The target is a DUF2007 domain-containing protein from a Thermoleophilaceae bacterium.

Target sequence: MALFGRGRPRPPGPGDLHVGDFRFDDWETVADFADLQTAQAFAGQLTHLGIENALVADHELDRFGRGEIFLRVPGESYGDATVALDGLD

Starting nanobody, numbered sequentially along the chain: QVQLQESGGGLVQAGGSLRLSCAASGTTSSILLMGWYRQAPGKEREFVATIFRDGYANYADSVKGRFTISRDNAKNTVYLQMNSLKPEDTAVYYCAVTLRSPRLELYWGQGTQVTVSS

Every structure and every effect on binding described here comes from computation, not from experiment.

In the binder's CDR2, Phe52 rests against target Ala41, Phe42 and Gln45, while Ser101 in CDR3 grazes target Asp86. What do F52L and S101K do together?

Prediction: The design ranks far worse than the start and has no reliable pose. Losing an aromatic ring against the target helix may be responsible, but the lysine's effect cannot be separated out.

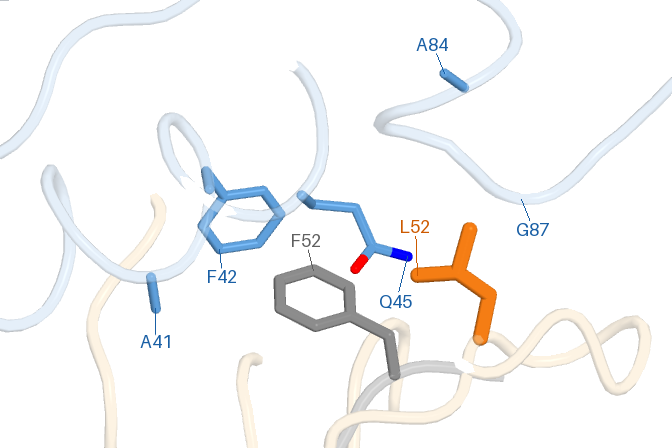
F52L near target Ala41, Phe42 and Gln45, with the old side chain gray, the new one orange and target residues blue. Here and below, any dashes link polar atoms that lie close in one sampled model; a bond that most other predictions lack is treated as absent in the text.

Leu32 in the binder's CDR1 touches target Phe42 and Leu85. How does L32I compare with the start?

Prediction: The ranking is essentially unchanged. Isoleucine keeps the contact with Phe42 but not Leu85, suggesting some tolerance for a different hydrophobic shape here.

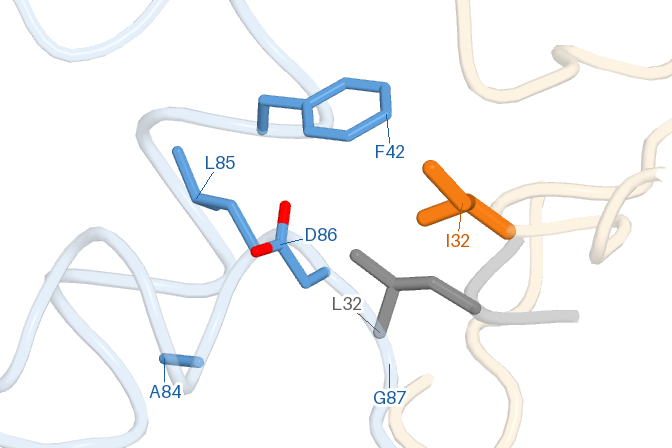
L32I beside target Phe42 and Leu85.

Binder Tyr56, in CDR2, lies along Gly44, Gln45 and His48 of the target helix. What follows from Y56I?

Prediction: There is no appreciable predicted gain or loss, and the start remains the working design. In a shifted pose, Ile56 meets target His48 and Leu49, and binder Arg53 forms a salt bridge with target Asp86. Binder Leu32 leaves target Phe42 and Leu85, so new and lost contacts may offset each other.

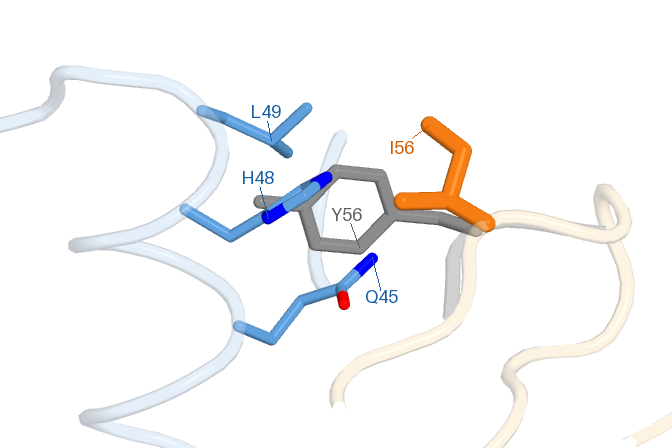
Y56I near target Gln45, His48 and Leu49, with the old binder overlaid on the new pose.

Binder Asp54 in CDR2 hydrogen-bonds to target Gln45, and Arg103 in CDR3 forms a salt bridge with target Asp32. How does a design with D54N and R103Y fare?

Prediction: The pair is predicted to impair binding. Asn54 preserves the hydrogen bond, whereas Tyr103 finds no lasting contact. The lost charge pair is a plausible cause, though neither substitution is tested alone.

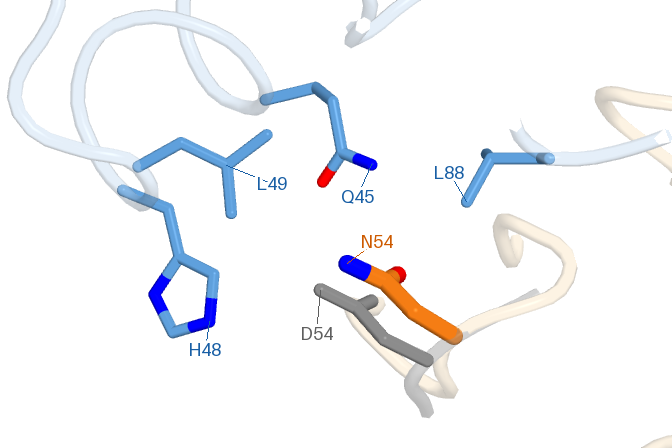
D54N near target Gln45, His48 and Leu49.

In the binder's CDR1, Ser30 brushes target Gly87 and Asp89, and Leu33 leans on target Phe42. What is the effect of S30G with L33V?

Prediction: This design ranks worse. Gly30 has no stable contact, while Val33 still reaches Phe42. The shorter valine may cover the ring less well, or glycine may loosen the loop.

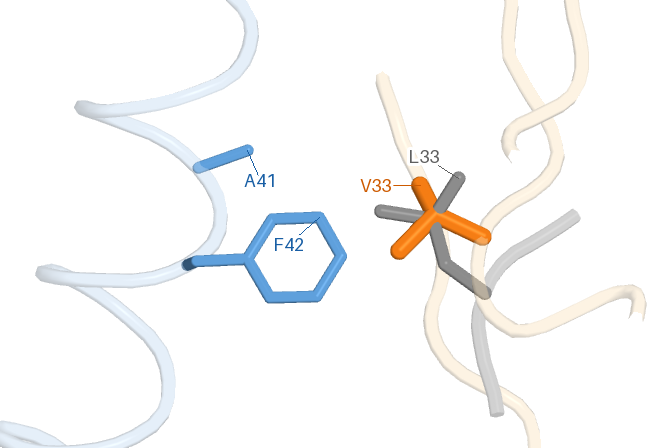
L33V beside target Ala41 and Phe42.

Pro102, in the binder's CDR3, makes no lasting contact with the target. What happens with P102R?

Prediction: The substitution is predicted to improve binding and enters the working design. Binder Arg102 and Leu104 both gain backbone hydrogen bonds to the backbone of target Asp32, and binder Leu33 reaches target Ala41. Proline restricts the backbone and lacks an amide hydrogen, so replacing it probably lets CDR3 pair with the target strand.

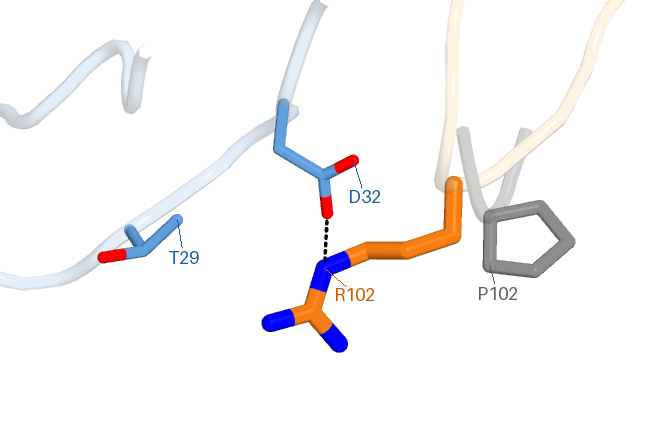
P102R near target Thr29 and Asp32, with the old binder overlaid on the new pose.

Further along CDR3, binder Glu105 only skims target Ala34. What does reversing its charge with E105R do?

Prediction: The result is a predicted loss against the working design. Arg105 makes only glancing contact with target Ala34, Asp35 and Thr38. The pose shifts and some new contacts form, but binder framework residues Glu44 and Phe47 leave target Phe64 and Gln37, respectively, which may outweigh them.

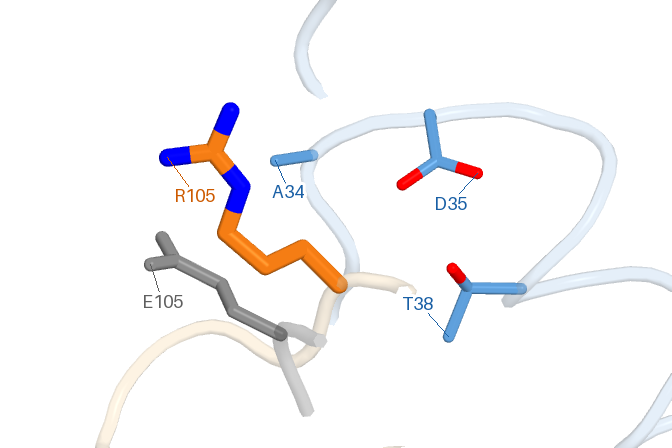
E105R near target Ala34, Asp35 and Thr38.

Binder Phe52 and Tyr56 cover the target helix from Ala41 to His48, and Thr98 in CDR3 touches target Phe42. How do F52Y, Y56W and T98Y perform together?

Prediction: They rank far worse, and the binder cannot be placed with confidence. Three larger side chains may crowd the helix, although no single one can be blamed.

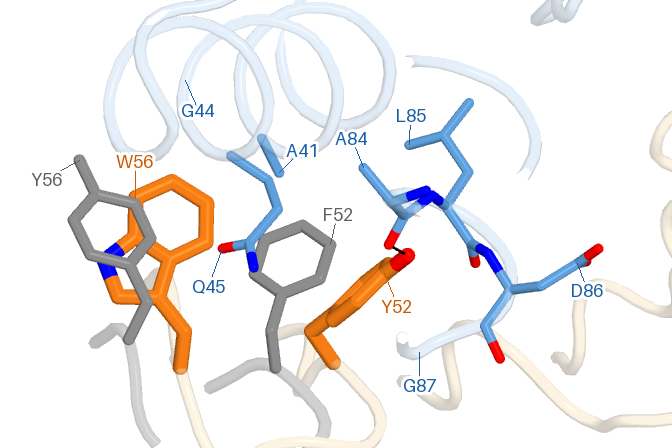
F52Y and Y56W near target Ala41, Gly44, Gln45 and Leu85.

Arg100 in the binder's CDR3 lies against target Asp86. What comes of R100Q?

Prediction: It is predicted to impair binding, even though Gln100 hydrogen-bonds to the backbone of Asp86. A long, positive side chain probably suits this acidic part of the target better than a neutral amide does.

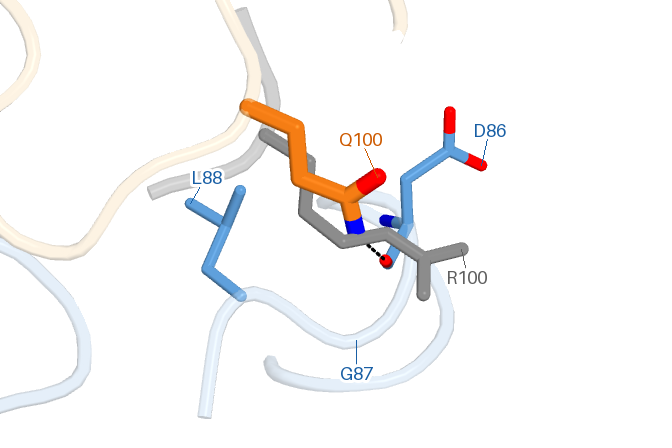
R100Q beside target Asp86, Gly87 and Leu88.

In the working design, Thr28 of CDR1 has no steady partner, Leu32 touches target Phe42 and Asp86, and binder Glu105 grazes target Ala34. What do T28D, L32P and E105R do in combination?

Prediction: They bring a large predicted gain, and all three join the working design. Asp28 has no lasting contact, and Pro32 keeps hold of Phe42. Arg105 now forms a salt bridge with target Asp32, hydrogen-bonds to its backbone and lies against target Phe33 and Ala34. Binder Arg102 also gains a hydrogen bond to target Tyr78. Since E105R alone ranks worse, the CDR1 changes may help position the binder so that this arginine can engage, or may contribute in their own right.

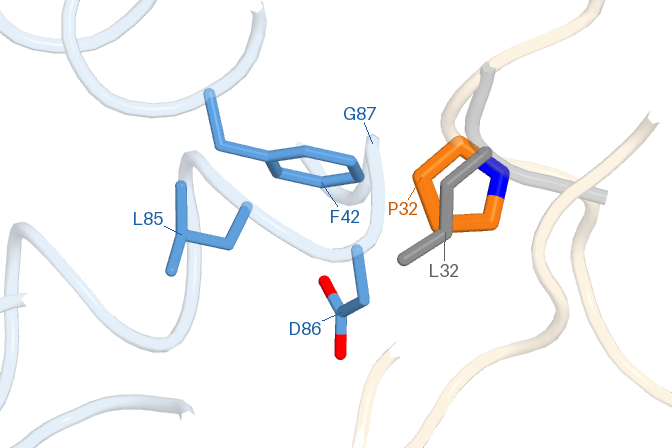
L32P near target Phe42, Leu85 and Asp86.

Binder Ala57 in CDR2 has no stable target contact. Leu104 in CDR3 nestles among target Ala31, Phe33 and Phe42 and pairs backbones with target Asp32. Where do A57T and L104I place the design?

Prediction: It ranks better and becomes the working design. Ile104 keeps the same partners and Thr57 acquires none, while binder Tyr37 gains a hydrogen bond to target Gln37 and binder Leu33 leaves target Ala41. These contacts do not clearly explain the result. Beta-branched residues favor extended backbones, which could help at either position.

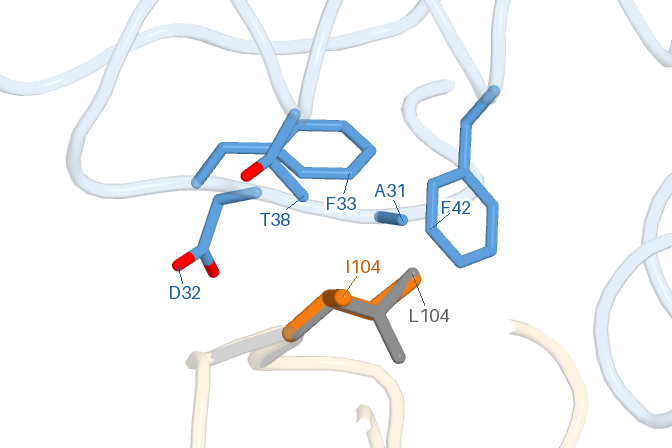
L104I among target Ala31, Asp32, Phe33 and Phe42.

Binder Phe52 and Tyr56 still line the target helix around Gln45, and binder Ile104 holds the strand at target Asp32. What results from F52W, Y56F and I104L?

Prediction: The predicted loss is large. The pose moves, with Trp52 trading target Ala41 for Leu85 and Leu104 losing the backbone bond to Asp32, although Phe56 keeps the tyrosine's partners. The bulky tryptophan may push the binder out of register, but its part is not isolated.

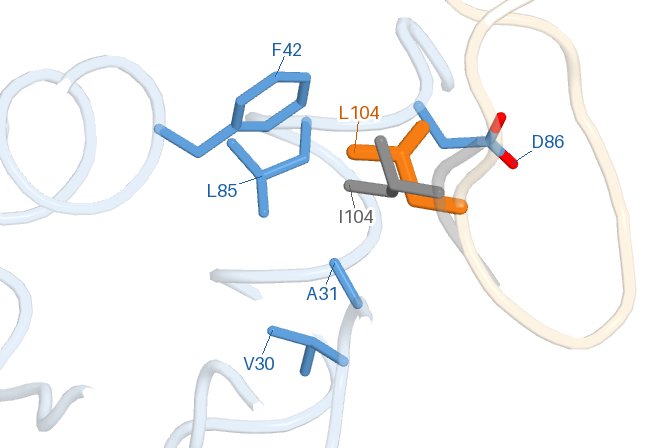
I104L near target Ala31, Phe42 and Leu85, with the old binder overlaid on the new pose.

Binder Leu33 touches target Phe42, while the binder's Arg100 rests on target Asp86 and its Arg102 pairs backbones with target Asp32. How does the design respond to L33F, R100L and R102S?

Prediction: It ranks far worse. Phe33 still meets Phe42, but Leu100 scarcely reaches Asp86 and Ser102 loses the strand contact. Removing two positive charges near acidic target residues is a likely cost, and position 102 may need more than the mere absence of proline.

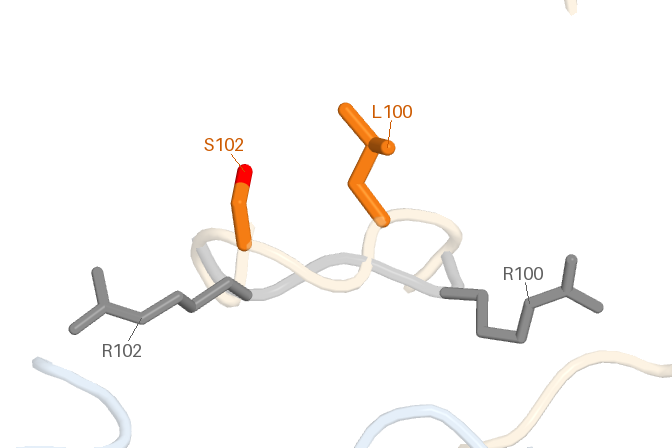
R102S and R100L, with the old binder overlaid on the new pose and no target residue close enough to draw.

Binder Ser30 now hydrogen-bonds to the backbone of target Asp86, and binder Leu33 and Ile104 both touch target Phe42. What happens with S30G, L33V and I104L?

Prediction: The set is predicted to impair binding greatly. Val33 stays on Phe42, but Gly30 loses the hydrogen bond, and in the shifted pose neither Arg102 nor Leu104 of the binder pairs with target Asp32. The two CDR1 substitutions also rank worse in the starting design, so I104L need not be the main cause.

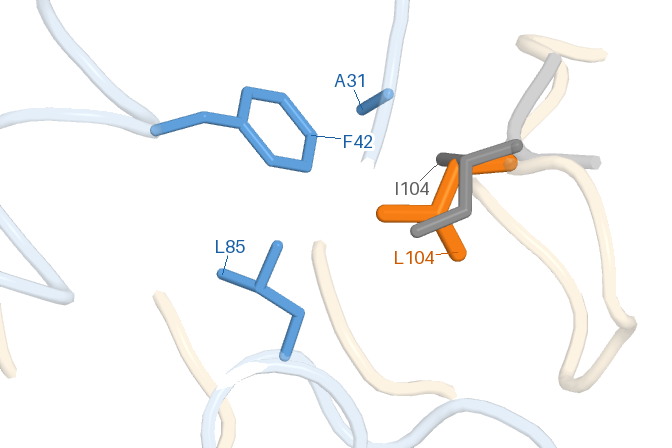
I104L beside target Ala31, Phe42 and Leu85, with the old binder superimposed on the new pose.

Binder Phe52 and Thr98 both contact target Phe42, and Arg53 in CDR2 lightly brushes target Gly87 and Asp89. What is the outcome of F52W, R53K and T98D?

Prediction: A large predicted loss follows. Trp52 hydrogen-bonds to the backbone of target Ala41, Lys53 grazes Gly87 and Asp98 sits against Phe42, while binder Ser30 and Pro32 lose their respective holds on target Asp86 and Phe42. A carboxylate against a hydrophobic ring is probably costly, as may be the added bulk at position 52.

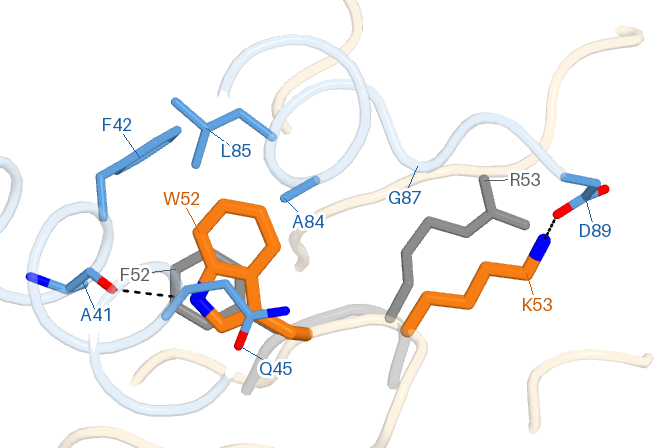
F52W and R53K near target Ala41, Phe42, Gln45, Leu85 and Gly87.

The ring of binder Tyr56 spans target Gly44, Gln45 and His48. What does Y56D do on its own?

Prediction: The design ranks far worse, with no dependable pose. Because isoleucine is tolerated here in the starting design, the likely need is for a sizeable nonpolar surface, which a short, charged aspartate cannot supply.

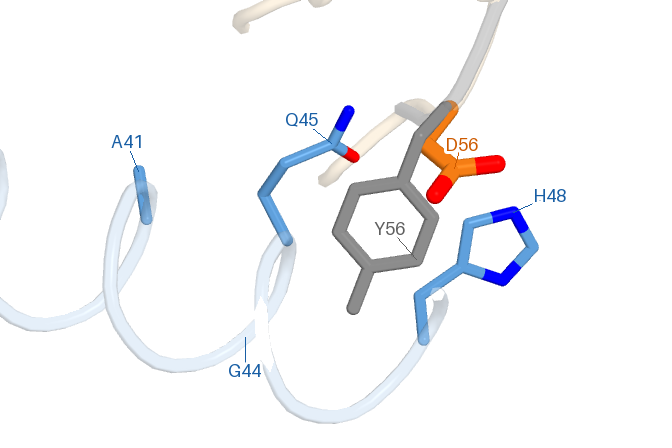
Y56D near target Gly44, Gln45 and His48, with the variant overlaid on the earlier design's pose.

Binder Ser30 and Asp54 hydrogen-bond to target Asp86 and Gln45, respectively, and binder Ile104 sits among target Ala31, Phe33 and Phe42. How do S30R, D54N and I104L compare with the working design?

Prediction: They give a large predicted loss. Arg30 moves to target Asp89, Asn54 loses its hydrogen bond, and Leu104 leaves Ala31 while bonding to the backbone of target Asp32 and Ala34. Binder Arg102 and Arg105 lose their bonds to the Asp32 backbone, and binder Arg100 leaves Asp86, so the new contacts seem a poor exchange for the old.

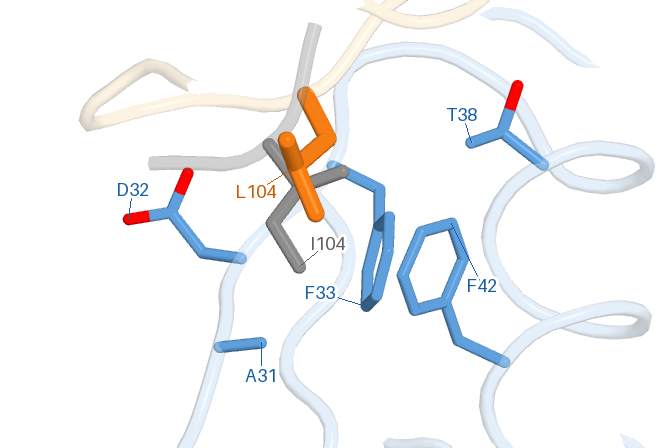
I104L near target Ala31, Asp32, Phe33 and Phe42.

The best design overall carries T28D, L32P, A57T, P102R, L104I and E105R. It ranks far better than the start, and its interface is predicted with confidence.

Final sequence: QVQLQESGGGLVQAGGSLRLSCAASGTDSSIPLMGWYRQAPGKEREFVATIFRDGYTNYADSVKGRFTISRDNAKNTVYLQMNSLKPEDTAVYYCAVTLRSRRIRLYWGQGTQVTVSS

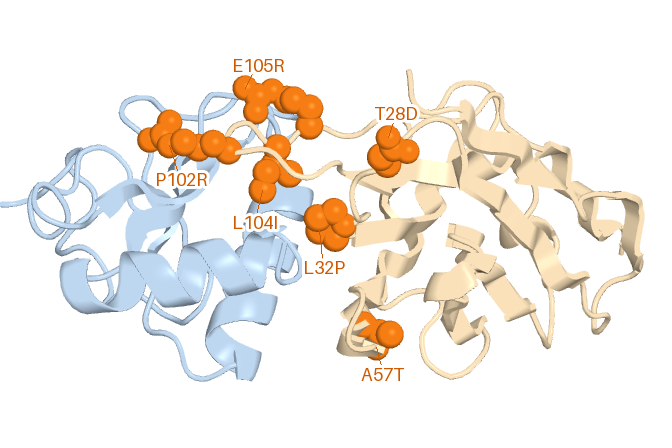
The final complex, with the target pale blue, the binder pale orange and the side chains that differ from the start as orange spheres.

The predictions favor a binder that surrounds target Phe42 with uncharged side chains, here Pro32, Leu33, Phe52, Thr98 and Ile104. Along the same helix, they favor a large, mostly nonpolar residue at binder position 56, with Asp54 hydrogen-bonding to target Gln45. Every design that replaces binder Phe52 or restores Leu104 ranks far worse, though always with other substitutions present.

They also favor a CDR3 that pairs with the backbone of target Asp32 through positions 102 and 104, and that offers this acidic target arginines at 100, 102, 103 and 105. Binder Arg105 is part of a predicted gain only when it arrives with Asp28 and Pro32. At the edge of the site, binder Ser30 supplies a small polar partner for the backbone of target Asp86.

In the binder, the predictions argue most directly against proline at 102, aspartate at 56 and glutamine in place of Arg100. With less certainty, they disfavor extra bulk at 52, bulk or charge at 98, and trimming positions 30 and 33 together.